The target was a bacterial HigA family addiction module antidote protein.

Target sequence: MPTKSLDVAGQAQGPAEPIHPGEHLTEILQELGITQYRLAKTIGVPAIRIHEIVHGRRSITADSALRIGKALGMTPDFWLNLQRMYDLDVARTKTDTSTIEPLVEVSL

Starting binder sequence: SRTEAERQSIRLQFKVLLSYPPSSALEFFNNLFESGKFDQPASGDPRENLRRVIEEGRSLARGDPEFEAEVERAERFLR

Structure prediction before any mutation:
Amino acid sequence: MPTKSLDVAGQAQGPAEPIHPGEHLTEILQELGITQYRLAKTIGVPAIRIHEIVHGRRSITADSALRIGKALGMTPDFWLNLQRMYDLDVARTKTDTSTIEPLVEVSL
Amino acid sequence: SRTEAERQSIRLQFKVLLSYPPSSALEFFNNLFESGKFDQPASGDPRENLRRVIEEGRSLARGDPEFEAEVERAERFLR
């Protein structure tokens, strides 16, 4: 299920909370029975990098996507797309575009 | 033929992708198909690629009610 926060009244809050790719990495590692330490050693990165990704403090770069994808049998695009969606979701909560006049008029 | 570990990896990828609303993940699914990781050939049509992801996901979701629910939700989107 996509993650959505509920307020104290049990109602969904506006847009769903952005899901950092690290949440998915945590779940995938658990299902595969792979520890963060084993992943880090396998892909040749410091364990702190995996720890920070899992806890939402570090983005998945192309380098990390290639390494994690190779280890887990996934394309780098899988991880990069999750990161892109997260970045855009976060930006939507911070960037106010209401004062930007479009240079190209778009029919609705 | 795929190994069991490879099947589980693919299953987990589908489960993650189908946990998102299909409208927000449609082009995302298309990219995954075009990477060549799935059995069916990719097309340039994102809706057709989503249909292919759903077909594969139905087979992979057997026995997992949460995953089956995500497949059904994606199917309703395509209607």
């Amino acid at each position: 299920m996509p993650t959505k926060s509920l307020d104290v009244a049990g109602q969904a809050q506006g847009p769903a909370e952005p899901i950092h790719p690290g949440e998915h990495l945590t779940e995938i590692l658990q299902e595969l029975g792979i520890t963060q330490y084993r992943l880090a050693k396998t892909i040749g990165v410091p364990a702190i990098r995996i720890h920070e990704i899992v806890h939402g403090r570090r983005s998945i770069t192309a380098d990390s996507a290639l390494r994690i994808g190779k280890a887990l049998g996934m394309t780098p695009d899988f991880w990069l797309n999750l990161q892109r969606m997260y970045d855009l979701d976060v930006a939507r909560t911070k960037t106010d575009t209401s004062t930007i006049e479009p240079l190209v008029e778009v029919s609705l | 033929s795929r190994t069991e570990a490879e099947r589980q990896s693919i299953r987990l990828q589908f489960k993650v992708l189908l946990s998102y609303p299909p409208s927000s993940a449609l082009e995302f699914f298309n990219n995954l198909f075009e990477s060549g990781k799935f059995d069916q050939p990719a097309s340039g049509d994102p809706r057709e690629n989503l249909r292919r992801v759903i077909e594969e996901g139905r087979s992979l979701a057997r026995g997992d009610p949460e995953f089956e629910a995500e497949v059904e939700r994606a199917e309703r989107f395509l209607r």

All structures and binding changes described here were computed rather than measured, and reflect how a structure prediction model rated each variant's interface.

The swap Q13Y, in helix 1 of the binder, was predicted to weaken binding relative to the starting design. Q13 had hydrogen-bonded to the backbone of target G73 and rested against M74 and F78. With tyrosine the binder could not be placed reliably, possibly because a rigid ring did not fit where the slender glutamine lay.

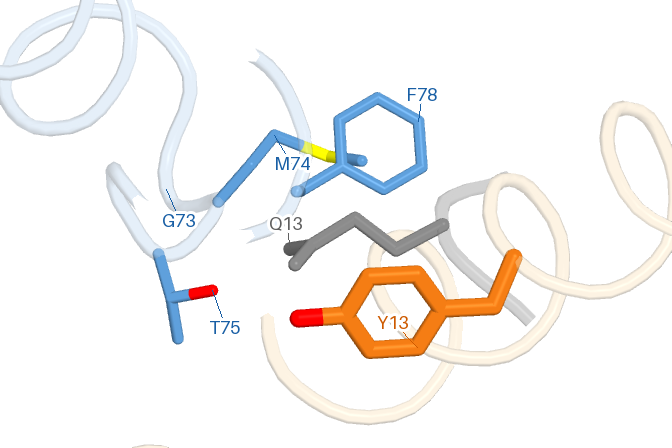
Q13Y, with the old side chain in gray, the new one in orange and target G73, M74, T75 and F78 in blue. In every panel, a dashed line is a polar contact in that particular model; the text goes by what most predictions agree on, which may be fewer bonds.

Predicted binding was also reduced by S19Y, further along helix 1. The serine had only grazed target H24, and the variant gave no dependable model of the complex. Since there was little contact to lose, the added bulk was the likelier cause.

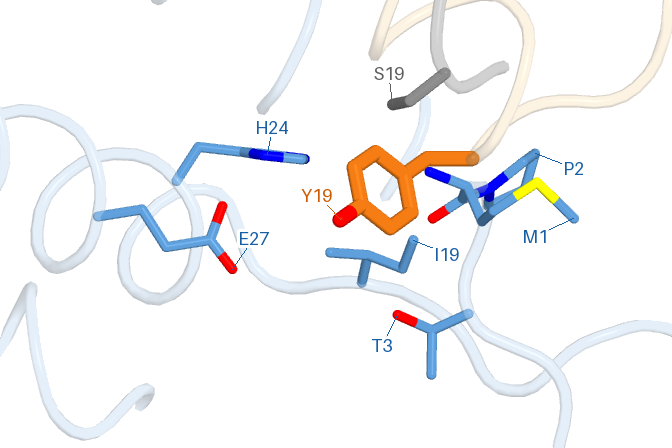
S19Y, overlaid on the earlier design's pose, with target residues including I19, H24 and E27.

L17I, in helix 1, was predicted to strengthen binding, and this variant replaced the starting design as the current lead. Both leucine and isoleucine lay against target F78. Isoleucine branches closer to the backbone and may have fitted the ring better, but the contacts did not explain the gain.

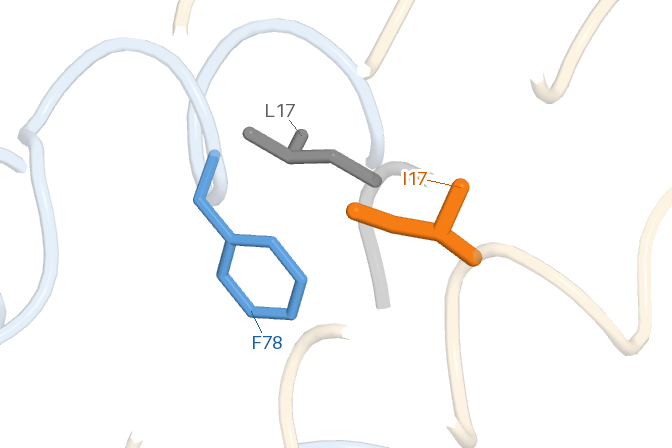
L17I beside target F78.

When Q13M was made in the current lead, predicted affinity fell sharply. Methionine resembles glutamine in length but lacks the amide that had bonded to the backbone of target G73, and the binder's placement became uncertain. A hydrophobic chain of similar reach was apparently not enough, despite the nearby target M74 and F78.

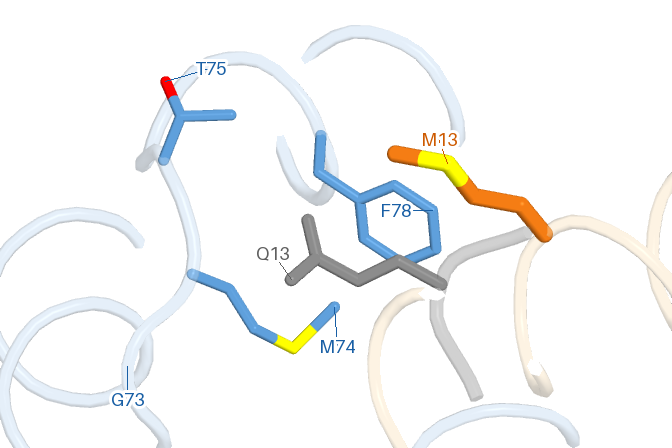
Q13M with target G73, M74, T75 and F78.

L12H, in helix 1, was expected to reduce affinity greatly. L12 had nestled against target I28, E31 and L32, and no convincing bound arrangement emerged with histidine. Its polar ring was probably a poor match for this largely aliphatic surface.

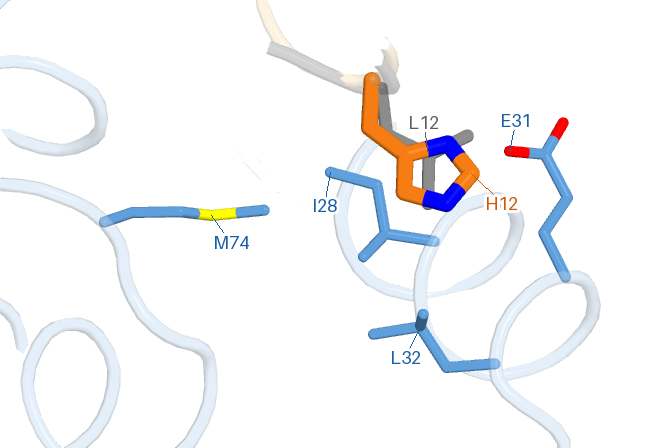
L12H with target I28, E31, L32 and M74.

In the loop after helix 1, Y20N was predicted to impair binding. The tyrosine had hydrogen-bonded to target H24 while contacting H24, L82 and M85, whereas asparagine reached only M85. A new contact between binder P21 and target M85 did not compensate, suggesting that the shorter side chain had given up something important.

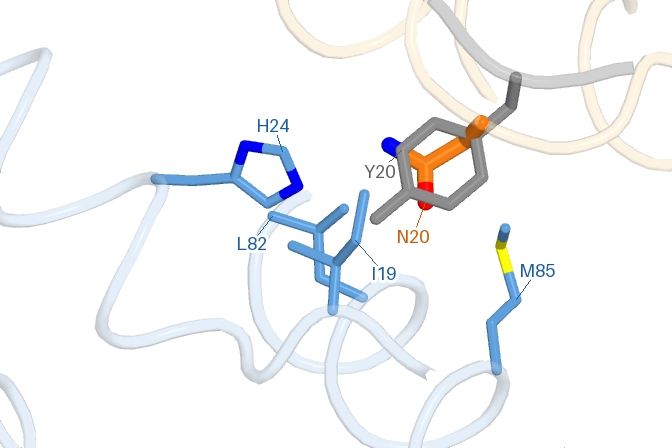
Y20N with target I19, H24, L82 and M85.

R76M left predicted binding essentially unchanged and was not kept. Neither arginine nor methionine made a lasting contact with the target from this position in helix 4, consistent with the charge there mattering little to the interface.

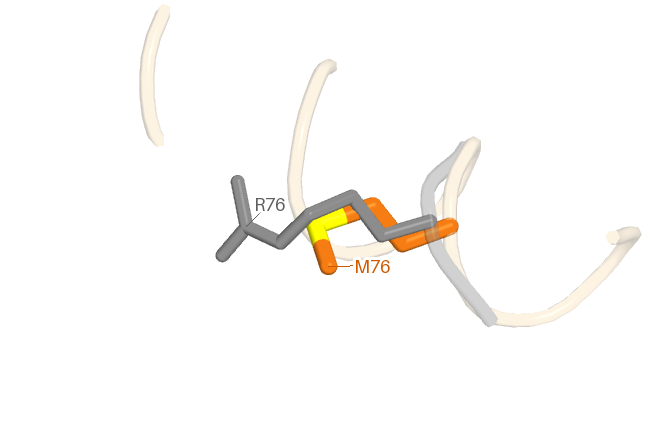
R76M, with the old binder overlaid on the new pose and no target residue near enough to draw.

Back in helix 1, V16F was predicted to weaken binding severely. The compact valine had sat among target H24, F78 and L82, and the phenylalanine variant could not be positioned with confidence. The space between those residues was plausibly too small for an aromatic ring.

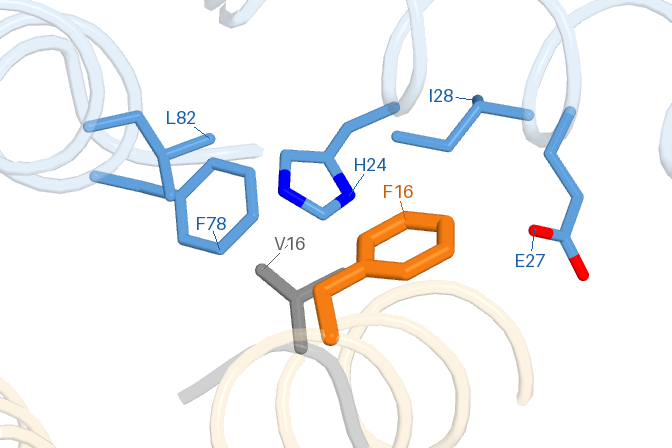
V16F with target H24, E27, I28, F78 and L82.

With K37Q, in the loop after helix 2, predicted affinity rose. In the current lead the lysine had only brushed target T75, whereas glutamine settled against that residue and hydrogen-bonded to its backbone. The closer fit, the hydrogen bond or the removal of a positive charge could each have helped. The variant, carrying L17I and K37Q, became the current lead.

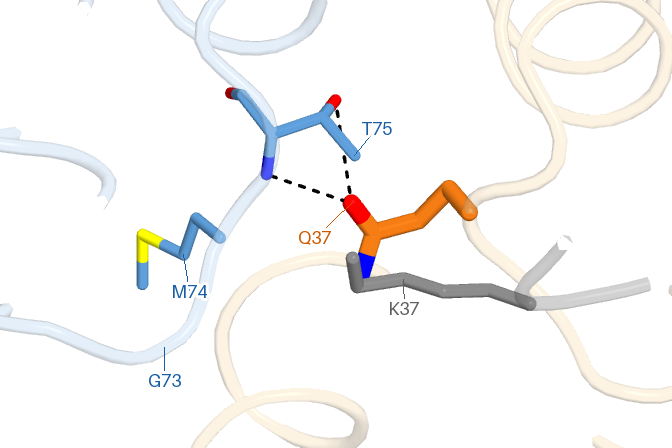
K37Q, with the old binder overlaid on the new pose, beside target G73, M74 and T75.

L12H, repeated in this background, was again predicted to impair binding strongly. Histidine kept leucine's contact with target I28 but left E31 and L32 for E27. The binder shifted, and its S9 lost a hydrogen bond to the backbone of target G73. This suggested that L12 helped hold helix 1 in register as well as covering hydrophobic surface.

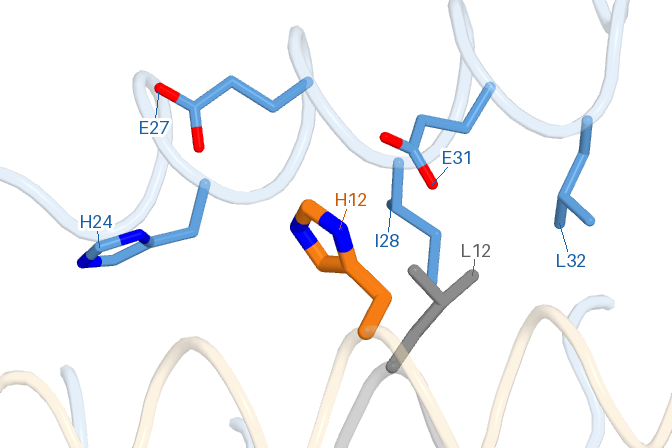
L12H with target H24, E27, I28, E31 and L32.

L12R was expected to reduce affinity too, though less severely. Of leucine's three partners, arginine retained only target L32, and binder S9 lost its hydrogen bond to the backbone of target L72. The arginine formed no salt bridge with target E31, so its charge seemed to offer nothing in return for the lost packing.

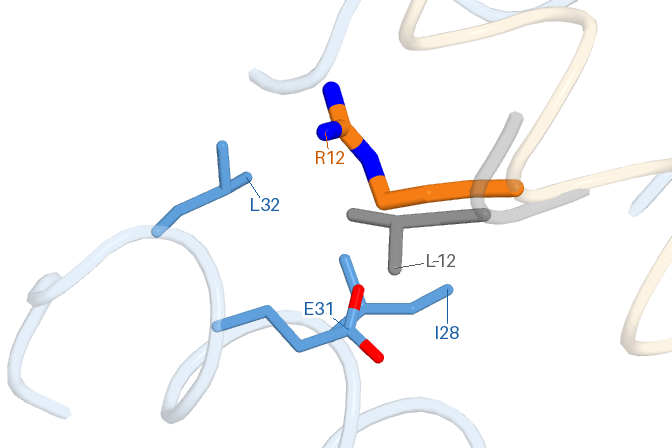
L12R with target I28, E31 and L32.

After the swap Q13K, predicted binding was greatly reduced. In the current lead, Q13 touched target M74 and F78 without its earlier hydrogen bond, and lysine touched the same pair, so the contacts did not account for the loss. One possibility was the cost of placing a charge against two hydrophobic side chains. Given the tyrosine and methionine results, the site appeared to prefer a slim, neutral, polar residue.

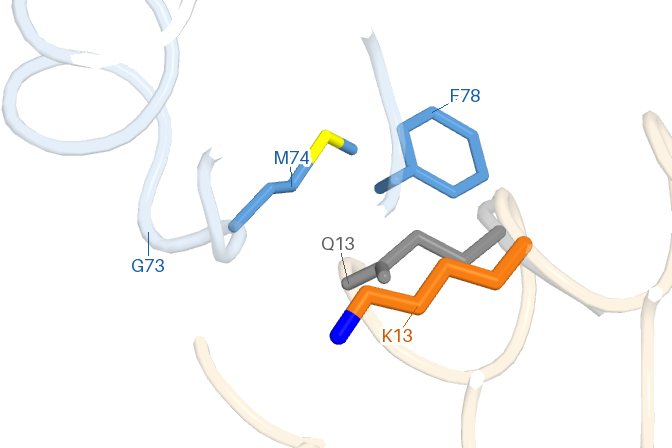
Q13K with target G73, M74 and F78.

Q37Y made no appreciable difference to predicted binding, and glutamine was retained. Tyrosine still leaned on target T75 but made no hydrogen bond to its backbone. That bond therefore looked dispensable, and the earlier gain over lysine may have owed more to closer contact or a neutral side chain.

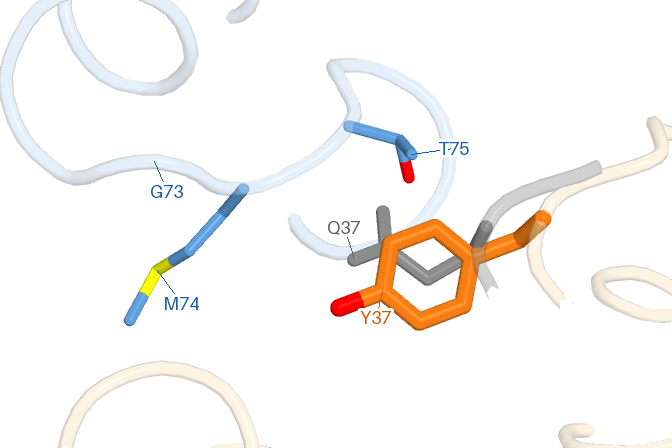
Q37Y with target G73, M74 and T75.

With V16W, predicted affinity fell. Tryptophan kept target H24 and F78, lost L82, and reached I28 and E27, hydrogen-bonding to the latter. The binder moved, bringing its S9 against target M74, its L12 against target E27, and its K15 into a salt bridge with that same glutamate. In exchange, binder S9 lost its bond to target G73, while binder L12 and Y20 parted from target L32 and L82, respectively. The new contacts apparently did not repay the disturbance of the original fit.

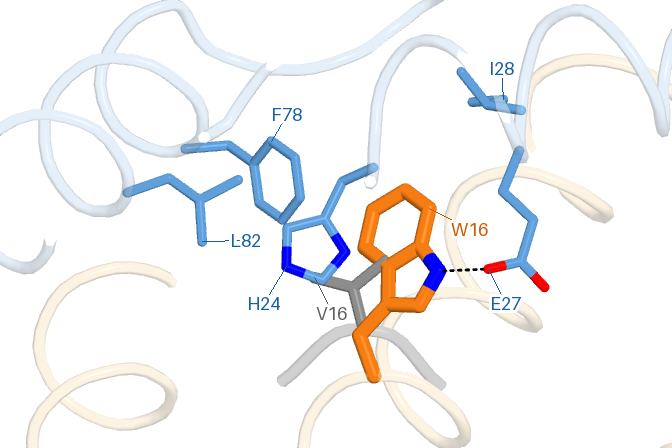
V16W with target H24, E27, I28, F78 and L82.

L32H, in helix 2 of the binder, was predicted to impair binding. The leucine had rested against target D77 and F78, and histidine kept only F78. The lost contact may have contributed, as may the placement of a more polar side chain against the hydrophobic phenylalanine ring.

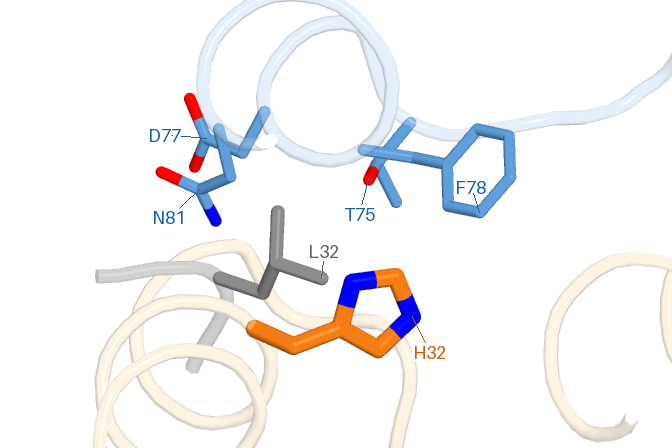
L32H with target T75, D77, F78 and N81.

V16F, retried in the current lead, was predicted to weaken binding by a wide margin. Like tryptophan, phenylalanine kept target H24 and F78 and traded L82 for E27 and I28, while binder K15 gained a salt bridge with target E27. Neither ring seemed able to take valine's place beside L82, although the contacts left unclear why the smaller one fared worse.

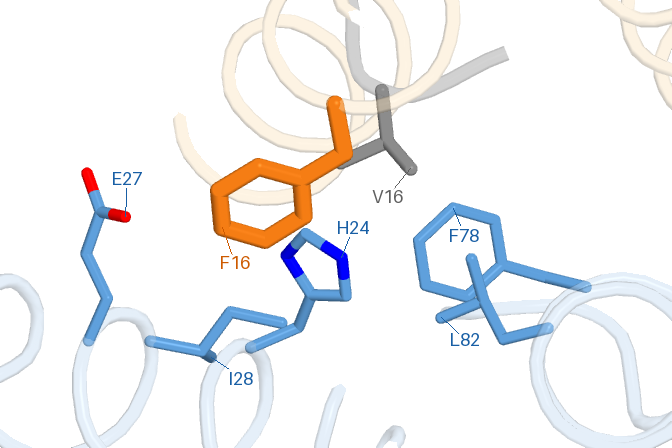
V16F with target H24, E27, I28, F78 and L82.

F28I, in helix 2, left predicted affinity about where it had been, and the current lead kept its phenylalanine. The ring had spanned target N81, L82 and M85, while isoleucine reached N81 and M85 but not L82. A smaller hydrophobic side chain thus seemed sufficient here, perhaps because binder V16 and Y20 also covered target L82.

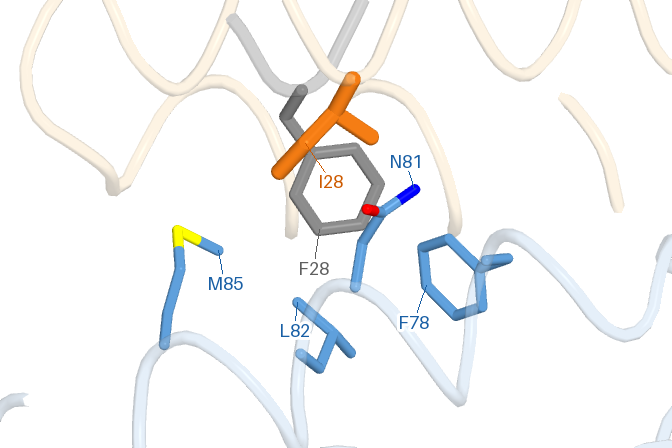
F28I with target F78, N81, L82 and M85.

With Y20E, predicted binding was largely unchanged, and the swap was not carried forward. Glutamate preserved the hydrogen bond to target H24 but gave up tyrosine's packing against H24, L82 and M85. Elsewhere, binder Q37 no longer lay snugly against target T75. Asparagine had earlier lost the bond to H24 and was predicted to weaken binding, so this hydrogen bond appeared to matter more than the aromatic ring, although the two swaps were made in different backgrounds.

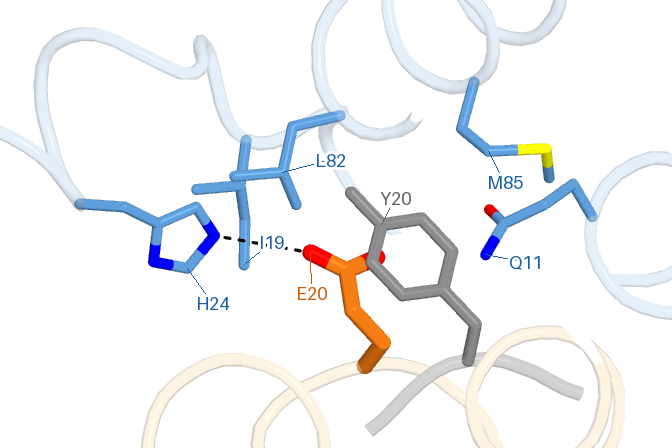
Y20E with target Q11, I19, H24, L82 and M85.

S24R, in helix 2, was expected to enhance affinity. The serine had made only glancing contact with target M85, whereas arginine lay against that methionine and formed a salt bridge with target D89. Its long side chain offered both a hydrocarbon stretch for the hydrophobic neighbor and a positive tip for the acid, which together apparently outweighed any repulsion from the nearby target R92. This variant became the current lead.

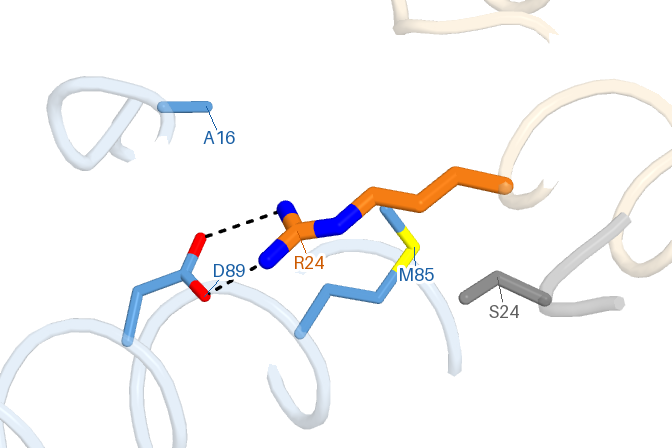
S24R with target A16, M85 and D89.

The best design overall combined L17I, S24R and K37Q. Its predicted binding was greatly improved over that of the starting design, and its interface was modelled with confidence.

Final binder sequence: SRTEAERQSIRLQFKVILSYPPSRALEFFNNLFESGQFDQPASGDPRENLRRVIEEGRSLARGDPEFEAEVERAERFLR

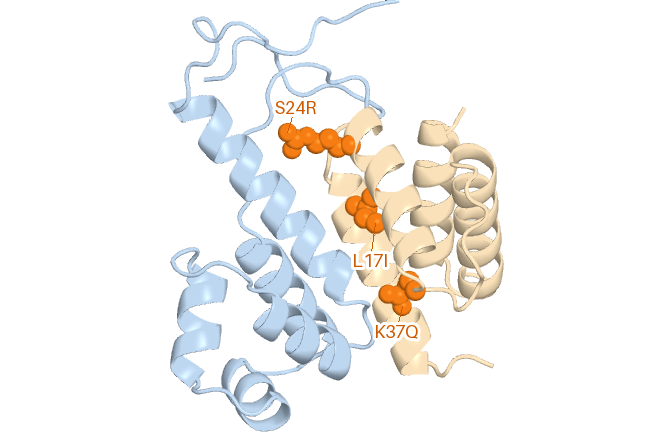
The whole final complex, with the target in pale blue, the binder in pale orange and the side chains introduced by L17I, S24R and K37Q as orange spheres.

Taken together, the predictions favored a closely fitted helix 1, with binder positions 12, 13 and 16 at the heart of the interface. The preferred residues were an aliphatic leucine at 12, against target I28, E31 and L32; a slim, neutral glutamine at 13, against target M74 and F78; and a compact valine at 16, among target H24, I28, F78 and L82. Around them in the final model, binder S9 hydrogen-bonded to the backbone of target L72 and G73, binder R11 and K15 formed salt bridges with target E31, and binder S35 hydrogen-bonded to target T75, though none of these positions was varied. Isoleucine was preferred to leucine at 17 for reasons that remained unclear, as it was not among the final interface contacts.

Beyond helix 1, the predictions favored a side chain at binder position 20 able to hydrogen-bond to target H24, a long, positive one at 24 to reach target M85 and D89, and a neutral one at 37 that rested against target T75. Phenylalanine and isoleucine served about equally at binder position 28, while leucine did better than histidine at 32. The swaps to avoid, by these predictions, were polar or charged residues at 12, tyrosine, methionine or lysine at 13, aromatic bulk at 16 or 19, and a side chain at 20 too short to reach target H24.